# Nanobody on a sensory transduction regulator: what does this surface ask of each side chain?

The target is a sensory transduction regulator from *Nannocystis*, and the binder is a nanobody, which reaches its target mainly through three loops, CDR1 to CDR3. The chemical problem is a mixed surface: greasy aromatic side chains sit right beside acids and arginines, so a binder residue has to suit both kinds of neighbor.

Structures and outcomes here are all computed, not measured: each effect comes from comparing how a structure prediction model rates the interfaces.

Target sequence: MHYRAALSRHAYERPQFAAPLRALPRPRGAGYPARMSQAELYAEFLRAEGFRPVVDDAGDLVFKCEGRYYCVTVDDDDPLYFRLVFPNFWGLESEAERHWARIAAAEVTAEFKVVKLYPQHDDMQAATELFLAAEGDFRLVFERCIAALQGAVRRFCELMERGPRLRLVEET

Starting nanobody: DVQLVESGGGLVQPGGSLRLSCAASESIFFINSMAWYRQGPGEQRELVAVIYDFGITKYADSVKGRFTISRDNAKNMVYLLMSNLRPEDTAVYYCNRRGREPWGQGTQVTVSS

Numbering runs sequentially along each chain shown, so it won't match standard antibody numbering.

On the target, F86, F89, W90 and V153 supply much of the nonpolar surface. R68 and R154 add positive charge, while D56, E93, E97, D123 and E161 add negative charge. In the starting design, CDR2 covers the W90 and V153 region, and CDR3 reaches the acids. Each variant below is built on the working design at that point.

## K58L

K58 is in CDR2. Its side chain hydrogen-bonds to the backbone of target M160 and packs against target L166. The mutation swaps a long, charged side chain for a shorter, nonpolar one.

For the K58L variant, predicted affinity for the target falls far below that of the starting design, which remains the working design. The model finds no reliable placement for L58. A plausible reason is that leucine cannot replace lysine's hydrogen bond.

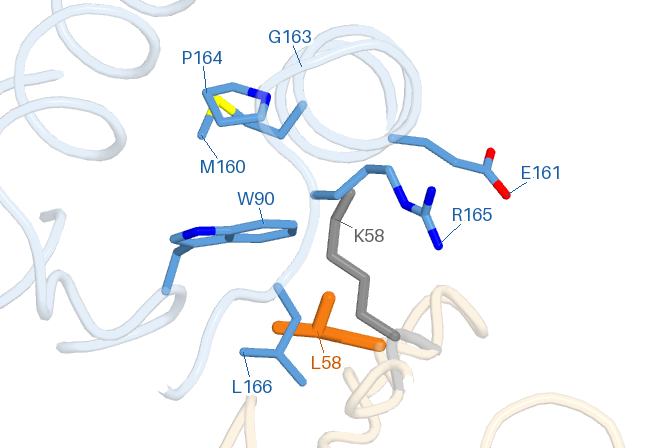
Close-up of K58L, with the old side chain in gray, the new one in orange and target residues, including W90, M160, E161 and L166, in blue. Here and below, any dashes link polar atoms that lie close in one sampled model; the text follows the consensus of the predictions, so the two can differ.

## I28T + F29Y + F30R

All three positions are in CDR1. I28 and F30 have no steady target contact, and F29 packs against target Y3.

The complex formed by the target and the binder bearing I28T + F29Y + F30R is likely tighter than with the starting design, so all three mutations are carried forward. The binder shifts on the surface. T28 now packs against V54 and D56, and Y29 against Y69. R30 forms a salt bridge with D56, hydrogen-bonds to H10 and packs on V62 and C71, while its backbone bonds to N88. The unchanged N32 also gains contacts with Y69 and N88. An arginine near an acid is a sensible match, but the three mutations came together, so none can claim the gain.

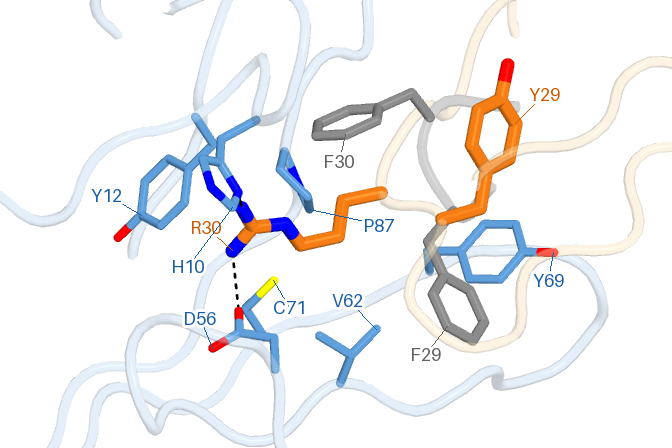
Close-up of F30R and F29Y, with target residues H10, Y12, D56, V62, Y69, C71 and P87.

## Y29F + I31Y + E101G

Y29 packs against target Y69, and its CDR1 neighbor I31 against target N88. E101, in CDR3, has no steady contact. The mutations remove a hydroxyl, enlarge a side chain and delete one, respectively.

Scoring of Y29F + I31Y + E101G against the target places it, by prediction, far below the working design, which stays as it was. None of the three new residues gets a dependable position. Tyrosine's extra bulk at 31 may be hard to fit, but this variant can't separate that from the other two changes.

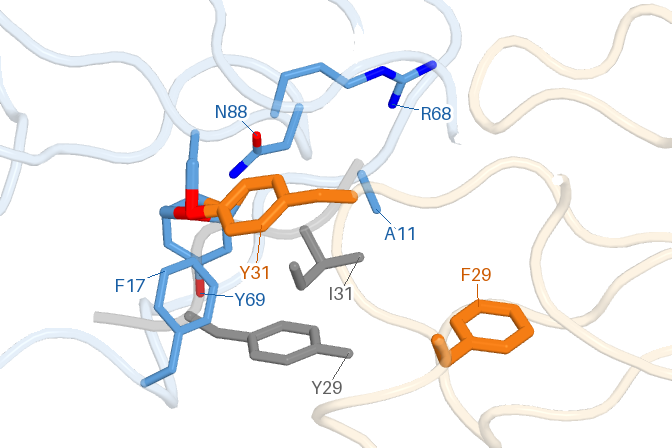
Close-up of I31Y and Y29F, with target residues A11, F17, R68, Y69 and N88.

## D53E + F54Y

These are CDR2 neighbors. D53 forms a salt bridge with target R68, and F54 packs against R68, V153 and R154. Both mutations look conservative: one keeps the negative charge on a longer side chain, the other keeps the ring and adds a hydroxyl.

Our model estimates that D53E + F54Y greatly diminishes binding, and the working design is kept. The predicted contacts of both residues become unreliable. Similar chemistry doesn't guarantee a similar fit, and the added size may be the trouble, though which residue matters more is unresolved.

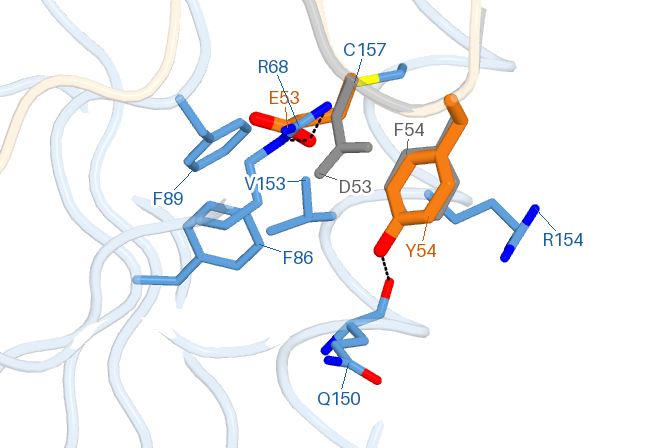
Close-up of F54Y and D53E, with target residues R68, F86, F89, Q150, V153, R154 and C157.

## I56T + K58I

I56, in CDR2, packs against target W90, C157 and E161. Since the binder shifted, K58 makes only light contact with W90, E97 and M160. Here position 56 becomes more polar and position 58 loses its charge.

The I56T + K58I variant binds the target much worse, probably, than the working design, which is retained. Neither new side chain is placed with confidence. Threonine offers less nonpolar surface to W90, and isoleucine cannot pair with nearby acids; either could contribute.

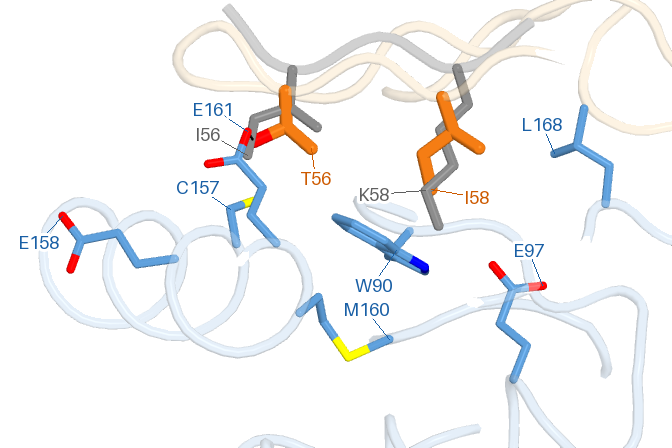
Close-up of I56T and K58I, with target residues W90, E97, C157, E158, M160, E161 and L168.

## R30F + D53A + I56V

R30 holds the D56 salt bridge and the H10 hydrogen bond, D53 holds the R68 salt bridge, and I56 packs against W90, C157 and E161. The mutations remove two charges and trim one nonpolar side chain.

For the R30F + D53A + I56V variant, predicted affinity for the target stays level with the working design, which is not replaced. F30 keeps only the V62 packing, and V56 keeps W90 and E161. A53 packs on F86, and its backbone bonds to that of F89. The binder shifts, F54 gains contact with F86, and N73 hydrogen-bonds to R68. These new contacts may offset the lost salt bridges.

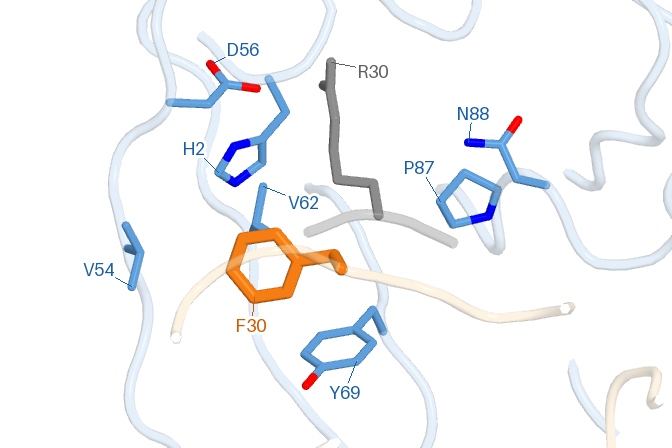
Close-up of R30F, with target residues H2, V54, D56, V62, Y69, P87 and N88.

## R30H + S33W + Y52I

R30 is again the residue bridging to D56. S33, in CDR1, lies lightly against target residues N88 to G91, and Y52, in CDR2, packs on W90. The variant shortens the first side chain, greatly enlarges the second and removes the third's aromatic ring.

The complex formed by the target and the binder bearing R30H + S33W + Y52I is likely far looser than with the working design, which stands. The model can't settle any of the three replacements. Tryptophan's bulk at the close-packed position 33 is one suspect, but the trial doesn't isolate it.

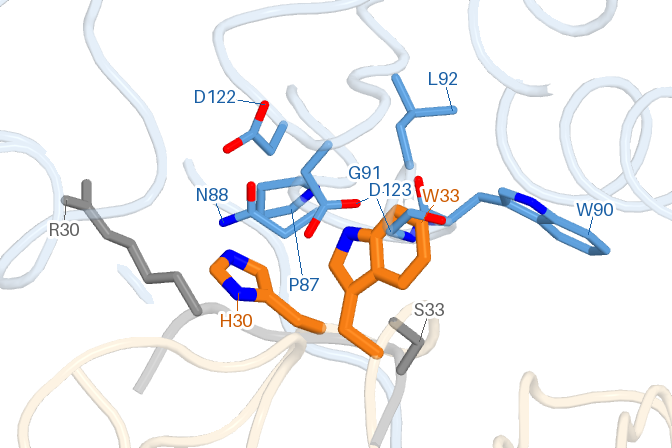
Close-up of R30H and S33W, with target residues P87, N88, W90, G91, L92, D122 and D123.

## R97F + R98H

Both residues are in CDR3. R97 has no steady target contact. R98 forms a salt bridge with E93, packs on G91 and E93, and hydrogen-bonds to the backbone of G91.

Scoring of R97F + R98H against the target places it above the working design, by prediction, and both mutations are carried forward. H98 still packs on G91 and E93 and hydrogen-bonds to E93. F97 shows no steady contact. After a shift in pose, S33 hydrogen-bonds to the backbone of G91. Histidine evidently can keep a polar link to E93 with a smaller side chain, but the contacts don't show which mutation brings the gain.

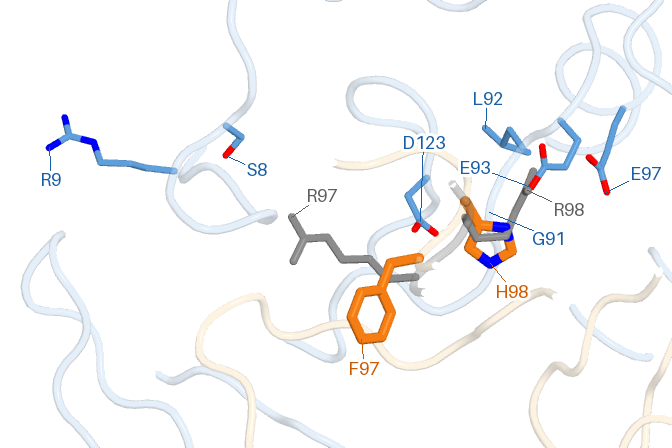
Close-up of R98H and R97F, with target residues S8, R9, G91, L92, E93, E97 and D123.

## D53P

D53 still forms its salt bridge with target R68. This single mutation gives up that charge for a compact, nonpolar ring.

Our model estimates that D53P boosts binding, so P53 joins the working design. P53 packs against F86, F89 and V153, and neighboring F54 gains contact with F86. The likely reason is that nonpolar contact with this greasy patch is worth more here than the salt bridge.

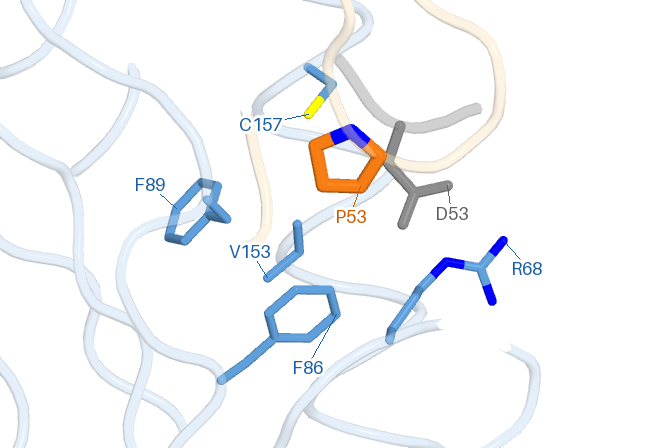
Close-up of D53P, with target residues R68, F86, F89, V153 and C157.

## R100Y

R100, in CDR3, is busy: a salt bridge with D123, hydrogen bonds to H10 and to the backbone of D122, and packing on L7 and H10. It also sits near R4, a like charge.

The R100Y variant binds the target about as well as the working design, probably, and R100 is kept. Y100 only grazes H10, A11 and D122, while Y37 gains packing on E93. Losing the repulsion from R4 may help pay for the lost bonds.

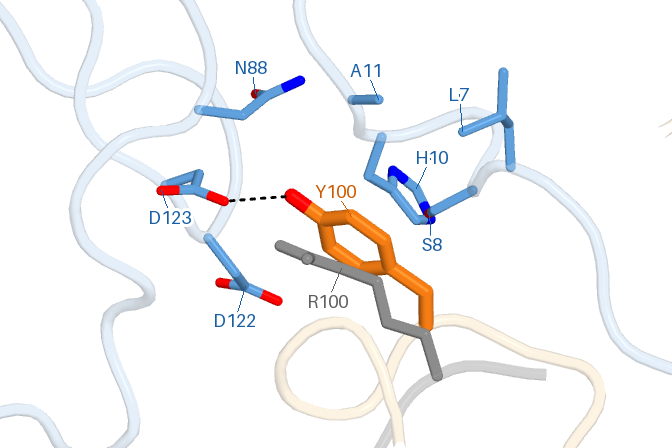
Close-up of R100Y, with target residues L7, S8, H10, A11, N88, D122 and D123.

## F54G

F54 now packs against R68, F86, Q150, V153 and R154. Glycine removes the side chain entirely.

For the F54G variant, predicted affinity for the target falls steeply relative to the working design, which is unchanged. G54 has no trustworthy placement. With this mutation alone, the simplest inference is that the aromatic ring's broad packing is lost and nothing fills the space.

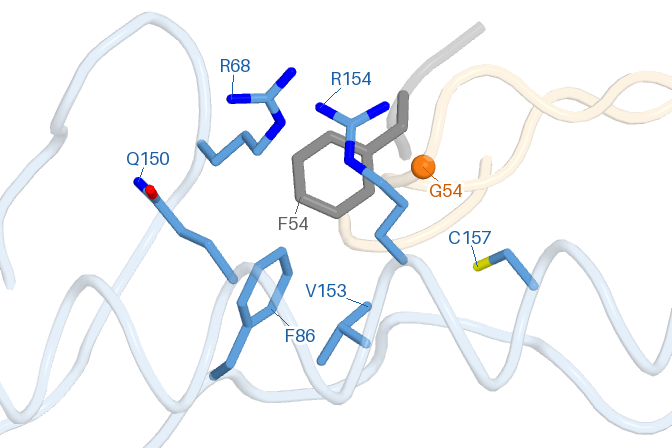
Close-up of F54G, with target residues R68, F86, Q150, V153, R154 and C157.

## T28I

T28 no longer has a steady target contact in the current pose. The mutation makes it larger and nonpolar.

The complex formed by the target and the binder bearing T28I is likely no different in strength from the working design's, so T28 stays. I28 only brushes Y69, which fits a position with little to gain or lose.

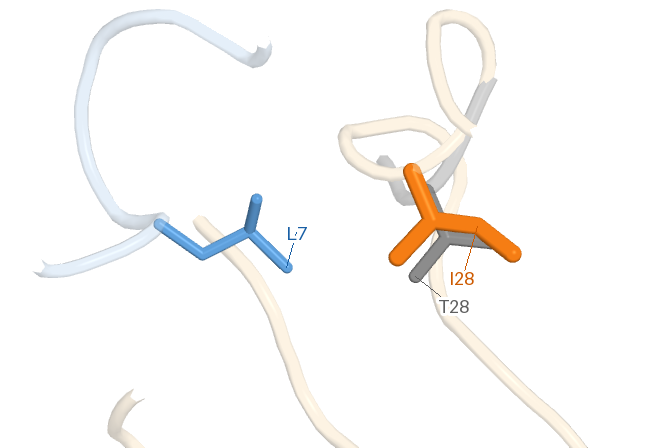
Close-up of T28I, with target residue L7.

## Y29F + R30F + N32R

Three CDR1 residues change. Y29 packs on Y69. R30 bridges to D56 and packs on Y12 and V62. N32 packs on Y69, F86 and F89, and its side chain hydrogen-bonds to the backbone of Y69 and P87.

Scoring of Y29F + R30F + N32R against the target places it far below the working design, by prediction, and nothing is carried forward. All three new residues lack a reliable pose. Arginine is much larger than asparagine and may not fit among N32's neighbors, though the blame can't be assigned.

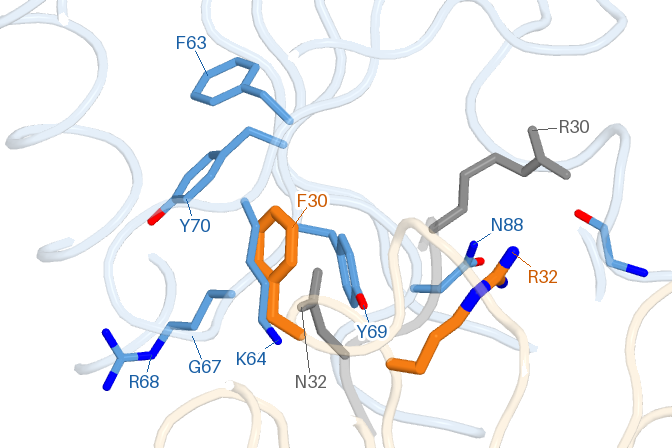
Close-up of R30F and N32R, with target residues L7, F63, K64, G67, R68, Y69, Y70 and N88.

## I56S

I56 packs on W90 and E161. Serine is smaller and polar.

Our model estimates that I56S diminishes binding, and I56 is kept. S56 hydrogen-bonds to E161 but loses W90. The pose shifts too, costing H98 its packing on E93 and R100 its salt bridge with D123. One new hydrogen bond probably doesn't repay the lost nonpolar contact.

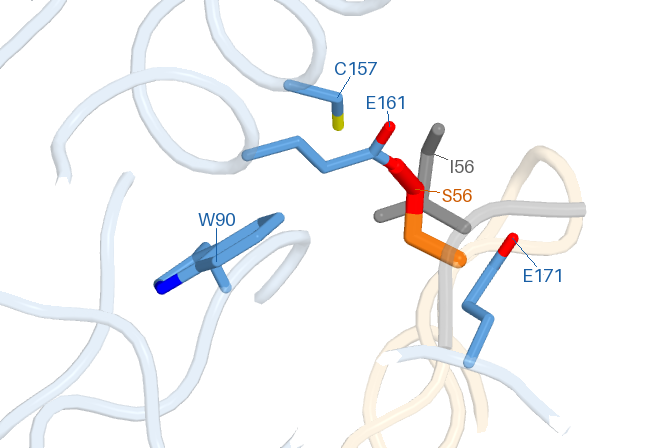
Close-up of I56S, with target residues W90, C157, E161 and E171.

## Y29K + N32M

Y29 packs on Y69, and N32 has the same packing and backbone hydrogen bonds described above. Lysine replaces an aromatic ring with a flexible charge; methionine replaces a polar amide with a nonpolar chain.

The Y29K + N32M variant binds the target much worse, probably, than the working design, which remains in place. Neither replacement is confidently positioned. Methionine can't reproduce N32's side-chain hydrogen bonds, a likely part of the loss, but Y29K is not excluded.

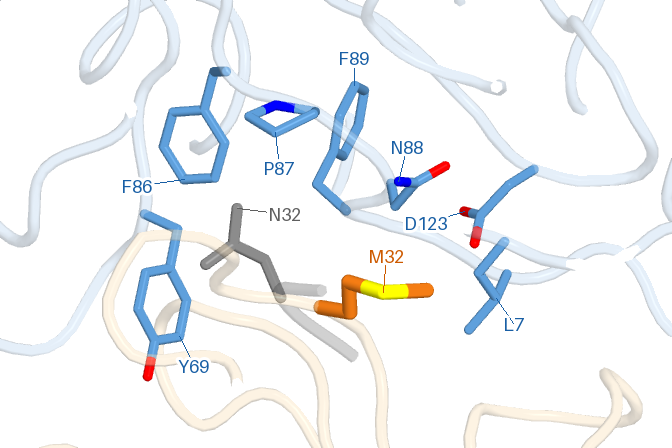
Close-up of N32M, with target residues L7, Y69, F86, P87, N88, F89 and D123.

## The resulting design

The best design carries I28T, F29Y, F30R, D53P, R97F and R98H. It is predicted to bind far better than the starting nanobody, with moderate confidence in the modelled interface.

Final nanobody: DVQLVESGGGLVQPGGSLRLSCAASESTYRINSMAWYRQGPGEQRELVAVIYPFGITKYADSVKGRFTISRDNAKNMVYLLMSNLRPEDTAVYYCNFHGREPWGQGTQVTVSS

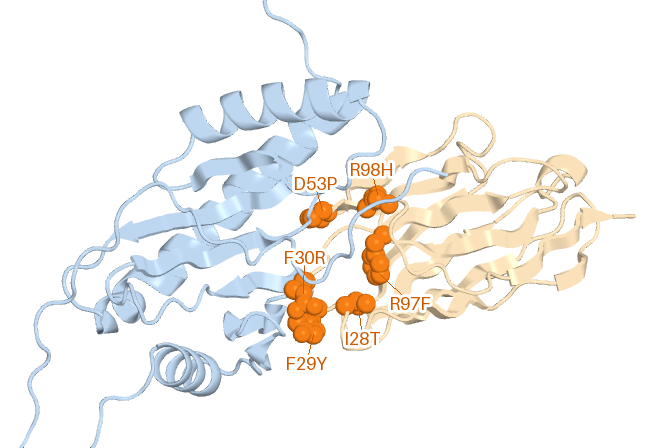
The whole final complex, with the target in pale blue, the binder in pale orange and the side chains that differ from the start as orange spheres.

## What this target wants from a binder

The predictions favor a nonpolar CDR2 over the F86, F89, W90 and V153 surface. F54 has the clearest case: removing its ring alone is very costly. Position 53 favors compact and nonpolar; proline helps by itself, and alanine is tolerated in a combination. Position 56 wants a branched nonpolar side chain: serine alone hurts, while valine passes in a combination.

In CDR1, keep Y29 against Y69 and N32 among Y69, F86 and F89. Every variant that changes either one does badly, but always with other mutations present, so their separate worth is unknown. R30 suits D56, yet phenylalanine is tolerated there in one combination, so that salt bridge may not be essential. Position 28 looks permissive.

In CDR3, a histidine at 98 can serve E93, though its benefit is not separated from that of F97. R100 matches D123 on paper, but tyrosine does equally well in prediction.

Avoid stripping the ring from 54 or putting a small polar residue at 56. Be wary of replacing K58 with a nonpolar residue: leucine alone is costly in the original pose, and isoleucine appears in a failed pair after the shift. Treat bulk at 33 with caution too, since tryptophan was only tried alongside other changes. The broader lesson is that a salt bridge is not automatically worth keeping here: next to this aromatic patch, a good nonpolar fit can be predicted to do more.